Q: The target is an HPt domain-containing protein from unclassified Elusimicrobiota.

Target sequence: MDIAEKVLIQPDPEIRHLVDGYLENVRRDLGAVGRGLEAGDLQKARSVGHILKGTGASFDCGEITRLGGLLEEAAKSGDVAAARDRVQELAAYVLRIEVAPS

Starting binder: QEEEEDEEIRARIKFIRELMEYKRKLIEENGGDEEELEEEEEEEDEELEEDDDELPHYASRLIRIIMRLRRRRRRRRQ

This is the structural model for those sequences.
């Protein structure tokens, strides 16, 4: 196990029970975006980027907020390569997340 | 495939149910009036063109409403 690669988040205790569902939904959304980008379709990237920008900080996942905003910007500007990069960065980040004890 | 889509829909609905339950508890703590907050969140989502993925947008709206309800409760406690 490579602990050095994990990202520890500490969401508010009252919402900790919602974190797993949130991250699963993010992962599914990123998959849908990736499939759309293979077809040159940026619409899902735009909408998912907006959602991620609006929700990430709520769960102590500020990187989701930042990268989601960049994904939305890439989609608005028609930059498929940048959108693809943001999806890969988001997917890697989500994979590394662990909720800190307590 | 349809089986994968069915699982995705079920997982999203499950998450939405968890969000709605928590929202309901917060509304009780804030005296029961949620109408203004829902209108504000719907206006924000309407600035984006609605697409076939309504469940992710709805979940996002629920999360934002929840956070506003939590902030309102916090202010009352001060």

A: Every structure and change in binding described here is computed rather than measured.

Q: Tell me whether R70L affects how the binder binds the target.

A: It doesn't appear to in the predictions, so Arg70 stays. In the binder's third helix, it forms salt bridges with the target's Asp12 and Glu14 and touches Ile15. Leucine keeps only a contact with Glu14. Other contacts rearrange and may compensate, including a new salt bridge from binder Glu8 to target Arg35.

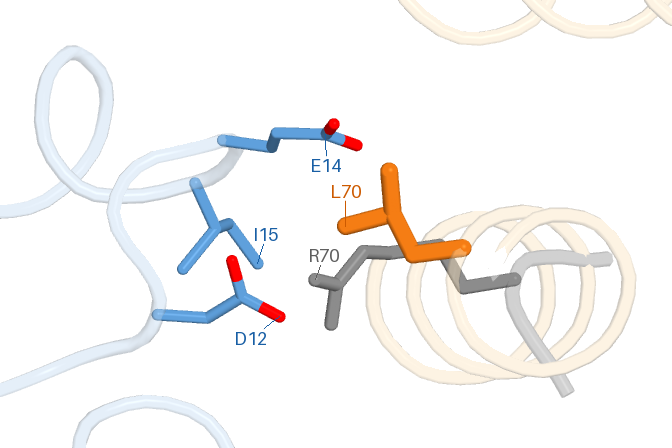
R70L beside target Asp12, Glu14 and Ile15, with the old side chain gray, the new one orange and target residues blue. Dashes in these pictures mark polar contacts in a single prediction; the text counts only contacts that most of the models share.

Q: Were the binder to carry I63R, how would it fare relative to the best design so far?

A: Likely far worse, with no reliable bound structure predicted. Ile63, also in the third helix, nestles against the target's Tyr22, Thr55 and Phe59. A long, charged side chain probably suits this largely nonpolar patch poorly.

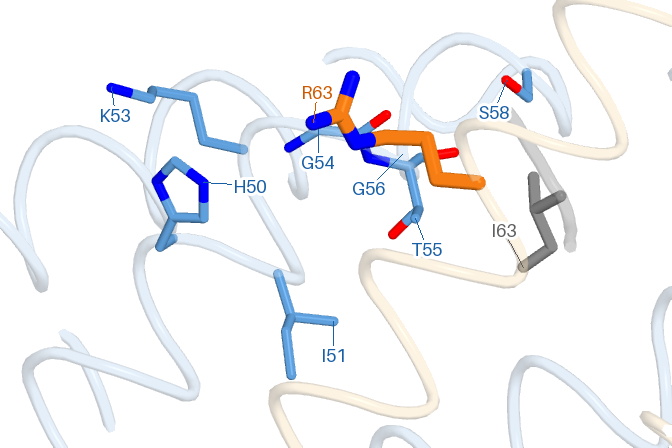
I63R laid onto the earlier design's pose, near target residues including Ile51, Gly54, Thr55 and Ser58.

Q: Determine whether binding rises after I63N.

A: No, predicted binding falls sharply, again without a dependable pose. Asparagine is close to isoleucine in size, so bulk alone is an unlikely explanation. Both failures suggest that the patch around target Tyr22 and Phe59 needs a hydrophobic partner.

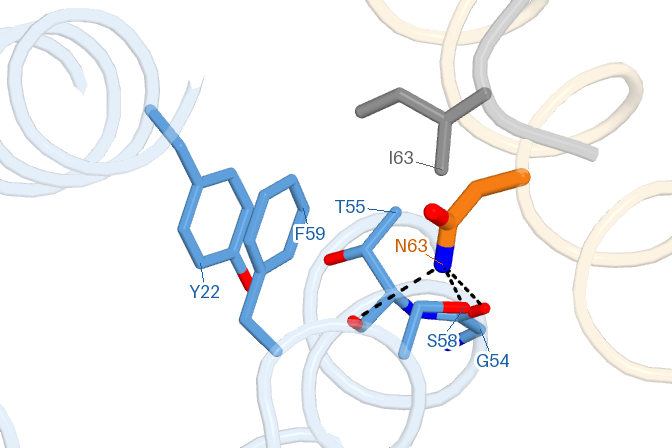
I63N with target Tyr22, Gly54, Thr55, Ser58 and Phe59.

Q: Is binding to the target worse or better with Y22R?

A: Much worse, as modelled, and the binder's placement becomes uncertain. Its Tyr22, in the first helix, hydrogen-bonds to the target's Glu14 and lies against Ile15 and Leu18. Arginine could in principle pair with the glutamate, but its charge may be unwelcome beside the two hydrophobic residues.

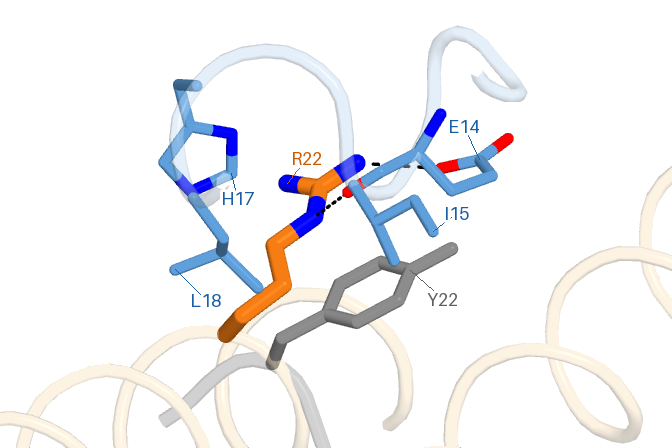
Y22R with target Glu14, Ile15, His17 and Leu18.

Q: Does A11L+L19M+Y22E+M67D give better affinity than the best design so far has?

A: No, predicted affinity is far poorer, and no convincing complex emerges. Binder Ala11 only grazes target Asn25 and Arg28, but Leu19 meets target Leu18, and Met67 meets Ile15 and Ser58. Acids at 22 and 67 would put charge beside hydrophobic surface, a plausible cost, though no single mutation can be blamed.

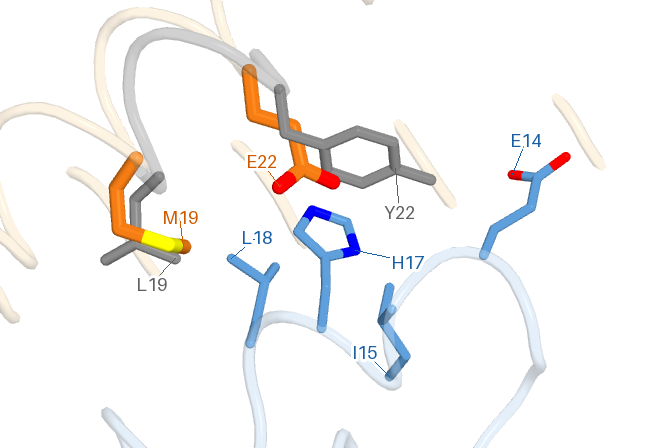
Y22E and L19M laid onto the earlier design's pose, with target Glu14, Ile15, His17 and Leu18.

Q: Tell me whether R12E affects binding.

A: It seems to: predicted binding weakens. Arg12, in the binder's first helix, hydrogen-bonds to target Asn25 and forms a salt bridge with Asp29. Glutamate loses both and would probably repel the aspartate. The binder shifts, its Ser60 now bonding to those two residues, while its contacts from His57 to target Ile51 and from Ile63 to Phe59 disappear.

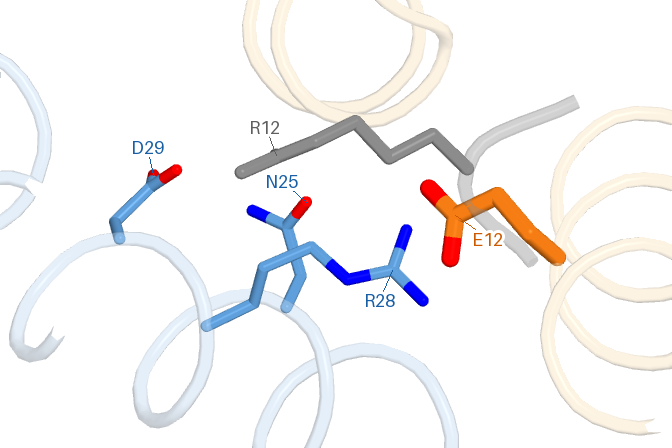
R12E with target Asn25, Arg28 and Asp29.

Q: Were the binder to carry L19R, how would it fare?

A: Likely far worse, with no trustworthy pose predicted. Leu19, in the binder's first helix, makes a hydrophobic contact with target Leu18. Arginine is longer and charged, and either property could spoil that fit.

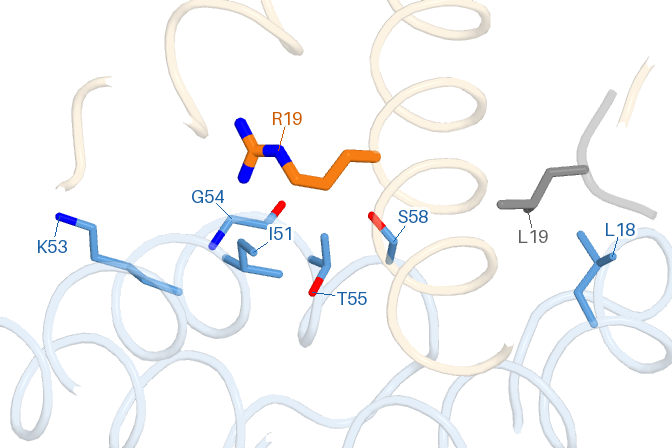
L19R laid onto the earlier design's pose, near target residues including Leu18, Ile51 and Thr55.

Q: Determine whether binding rises after E8F+A11I+I63R+M67L.

A: No, it is predicted to fall steeply, leaving no well-defined complex. The mutations alter binder residues facing target Arg28 at one end of the interface and Ile15 and Phe59 at the other. I63R alone is already as damaging, so this says little about the other three.

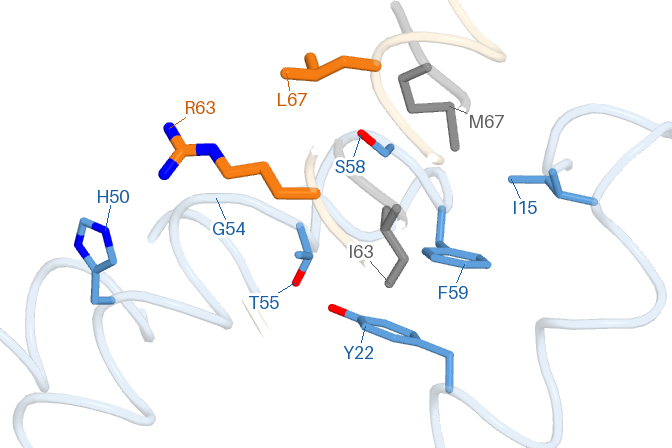
I63R and M67L near target residues including Ile15, Tyr22, Thr55 and Phe59.

Q: Is binding worse or better with L19F?

A: Far worse in the prediction, which finds no settled pose. Phenylalanine keeps the hydrophobic character facing target Leu18, so charge cannot explain this one. Together with L19R, it suggests there is little room for anything larger than leucine.

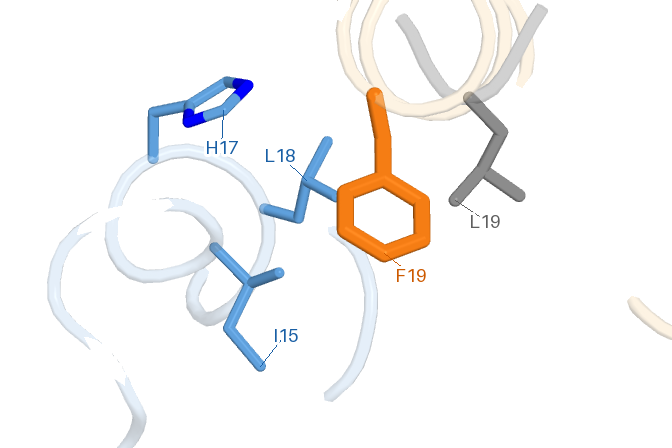
L19F laid onto the earlier design's pose, with target Ile15, His17 and Leu18.

Q: Does E18I give better affinity than the best design so far has?

A: No, computed affinity is much poorer, and the binder has no reliable placement. Its Glu18, in the first helix, only brushes the target's His17 and Leu18. Such light contact doesn't explain so large a loss.

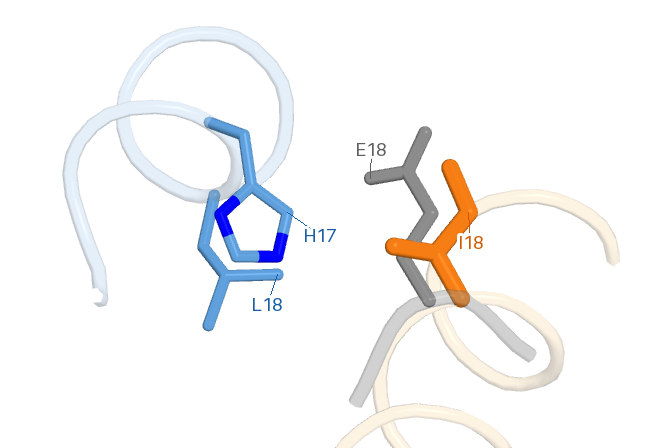
E18I with target His17 and Leu18.

Q: Tell me whether E8D affects binding.

A: It seems to: predicted binding improves, and this becomes the best design so far. Glu8, in the binder's first helix, rests against target Arg28, whereas aspartate forms a salt bridge with it. The shorter side chain apparently positions the same charge better. Binder Ala11 also settles against Arg28, and binder Tyr22 gains contact with target His17.

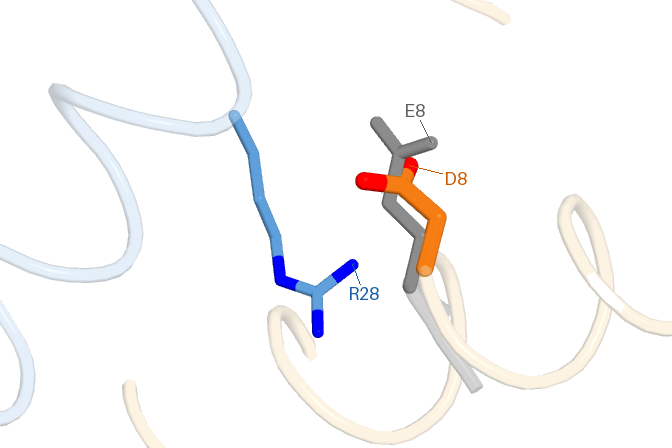
E8D with target Arg28.

Q: Were the binder to carry K23M as well, how would it fare?

A: Likely worse, so Lys23 stays. Neither lysine nor methionine at this first-helix position touches the target consistently, and the contacts offer no explanation for the predicted loss.

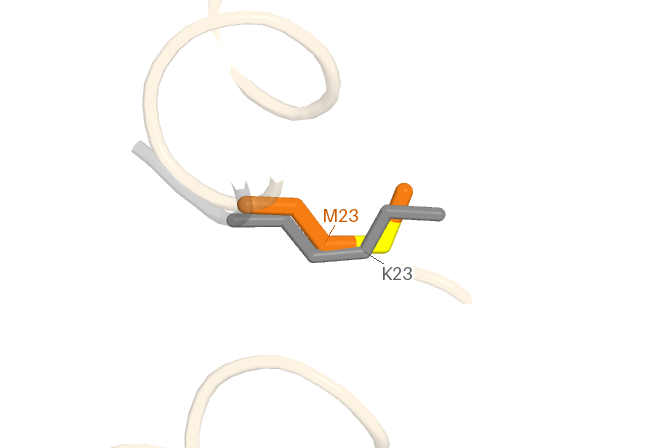
K23M, with no target residue close enough to be drawn.

Q: Determine whether binding rises after E50Q+H57F+I63L+R70K.

A: No, it falls in the prediction, and the set is dropped. Binder position 50, in a loop, loses a faint contact with target Gln43. Phe57 still meets Ile51, and Lys70 preserves the salt bridges to Asp12 and Glu14. Leu63 keeps Thr55 and Phe59 but trades target Tyr22 for Ser58. That trade might matter, but it isn't isolated here.

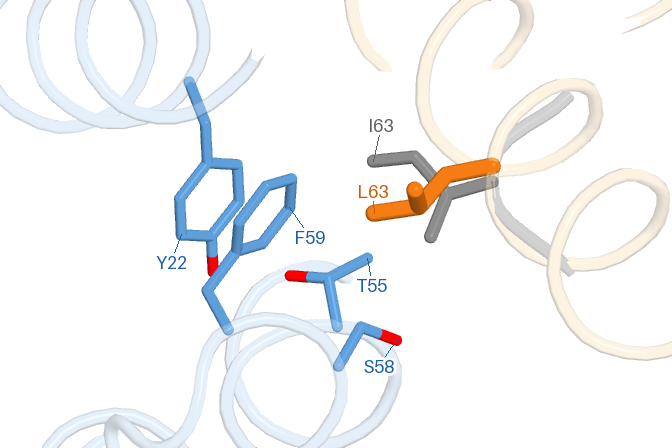
I63L with target Tyr22, Thr55, Ser58 and Phe59.

Q: Is binding worse or better with A11V?

A: Better, as modelled, and Val11 joins Asp8 in the best design so far. Both alanine and valine at this first-helix position lie against target Arg28. Valine's two extra methyl groups may cover more of the arginine's hydrocarbon stem.

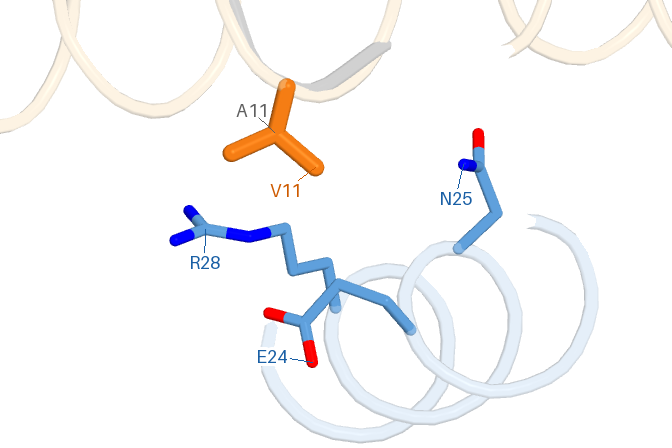
A11V with target Glu24, Asn25 and Arg28.

Q: Does S60A give better affinity than the best design so far has?

A: No, predicted affinity is about equal, and Ser60 stays. Either small residue in this third-helix position touches target Ile51, so the hydroxyl seems to add little.

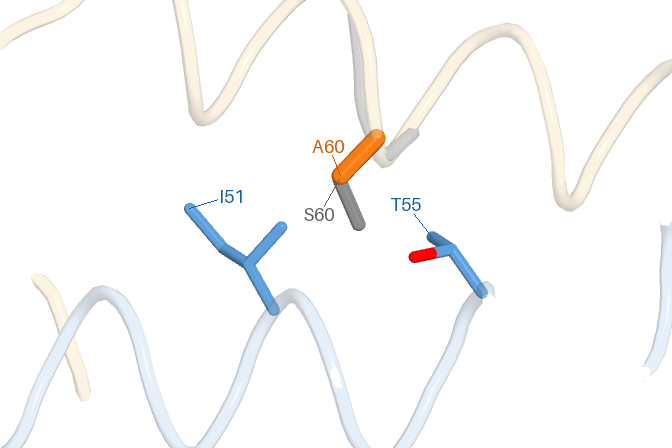
S60A with target Ile51 and Thr55.

Q: Tell me whether Q1S+Y22V+E50T+R70L affects binding.

A: It seems to: predicted binding improves, and all four are carried forward. Binder position 1 has no lasting target contact either way. Val22 gives up the hydrogen bond to target Glu14 and only skims that region. Thr50 loses a salt bridge that Glu50 makes with target Arg46 in the preceding design. Leu70 touches Asp12 and Glu14 without arginine's salt bridges.

Elsewhere, binder Arg73 gains contact with Glu14, while Leu19 loses target Leu18 and Met67 loses Ile15. These changes, mostly losses, don't account for the gain. R70L alone is neutral in the starting design, and no one mutation can take the credit.

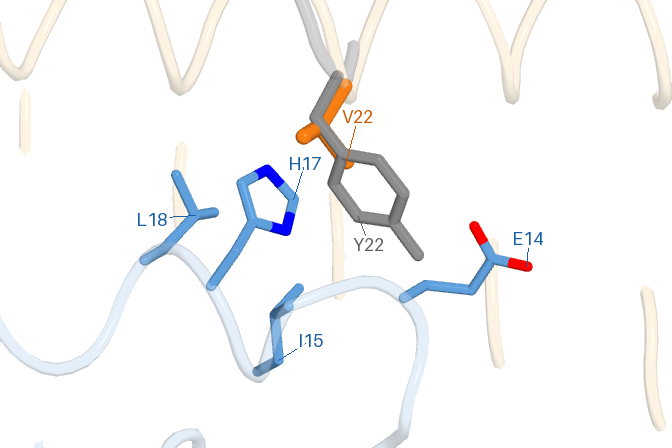
Y22V with target Glu14, Ile15, His17 and Leu18.

Q: Were this new design to carry S60A, how would it fare?

A: Likely on par again, so serine remains. Alanine keeps the modelled contact with target Ile51, and the hydroxyl looks dispensable in this setting too.

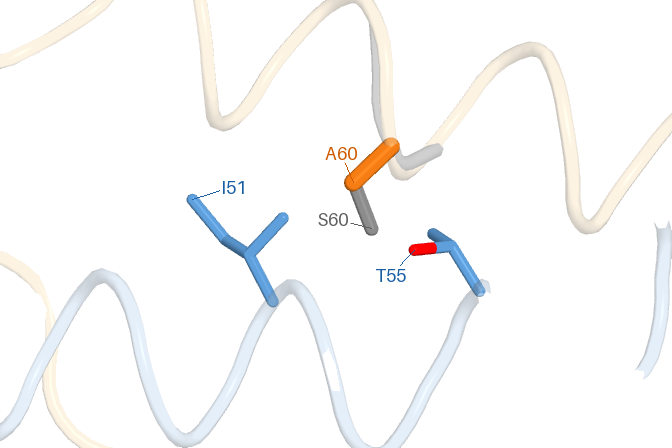
S60A with target Ile51 and Thr55.

Q: Determine whether binding rises after H57E.

A: No, predicted binding stays flat, and His57 is kept. At the start of the binder's third helix, histidine and glutamate both lean on target Ile51. The contact may be exposed enough for the charge to stay in water.

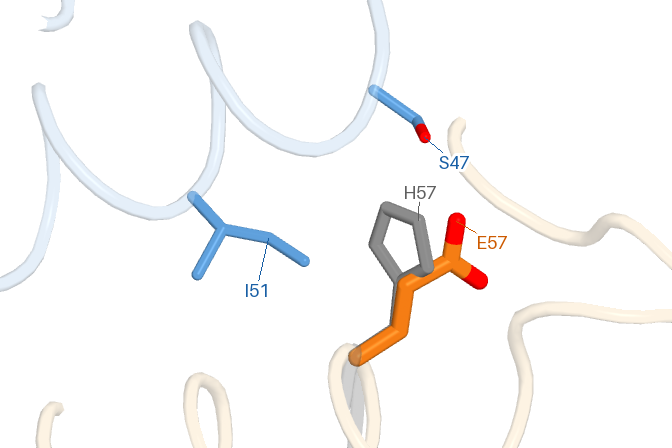
H57E with target Ser47 and Ile51.

Q: Which design comes out best overall?

A: The one carrying Q1S+E8D+A11V+Y22V+E50T+R70L. It is predicted to bind far better than the start, with a confidently modelled interface.

Final sequence: SEEEEDEDIRVRIKFIRELMEVKRKLIEENGGDEEELEEEEEEEDEELETDDDELPHYASRLIRIIMRLLRRRRRRRQ

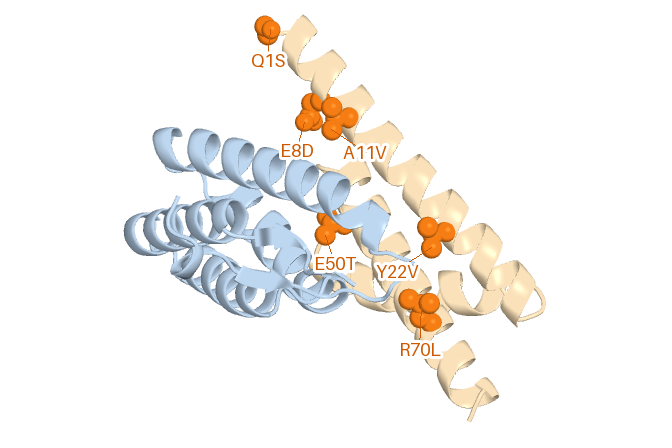
The whole final complex, with the target pale blue, the binder pale orange and side chains that differ from the start as orange spheres.

Q: What does this target want from a binder?

A: The predictions favor a hydrophobic center flanked by matched charges. Binder Ile63 meets the target's Tyr22, Thr55 and Phe59, and polar or charged replacements fare badly. Binder Phe15, never varied, covers target Leu18, Gly21, Tyr22 and Asn25.

On one flank, they favor a short acid at binder position 8 and valine at 11 against target Arg28, with arginine at 12 for Asn25 and Asp29. Binder Arg73 pairs with target Glu14 and Asp53 with Lys44, while Leu48 meets His50 and Met67 meets Ser58, though none of these is tested alone.

Position 57 tolerates glutamate, 60 alanine and 70 leucine, and 22 accepts valine alongside other mutations. The predictions argue against an acid at 12, larger residues at 19 and arginine at 22. They also favor keeping Glu18 and Lys23 over the hydrophobic replacements tried, even though those binder residues make little or no contact with the target.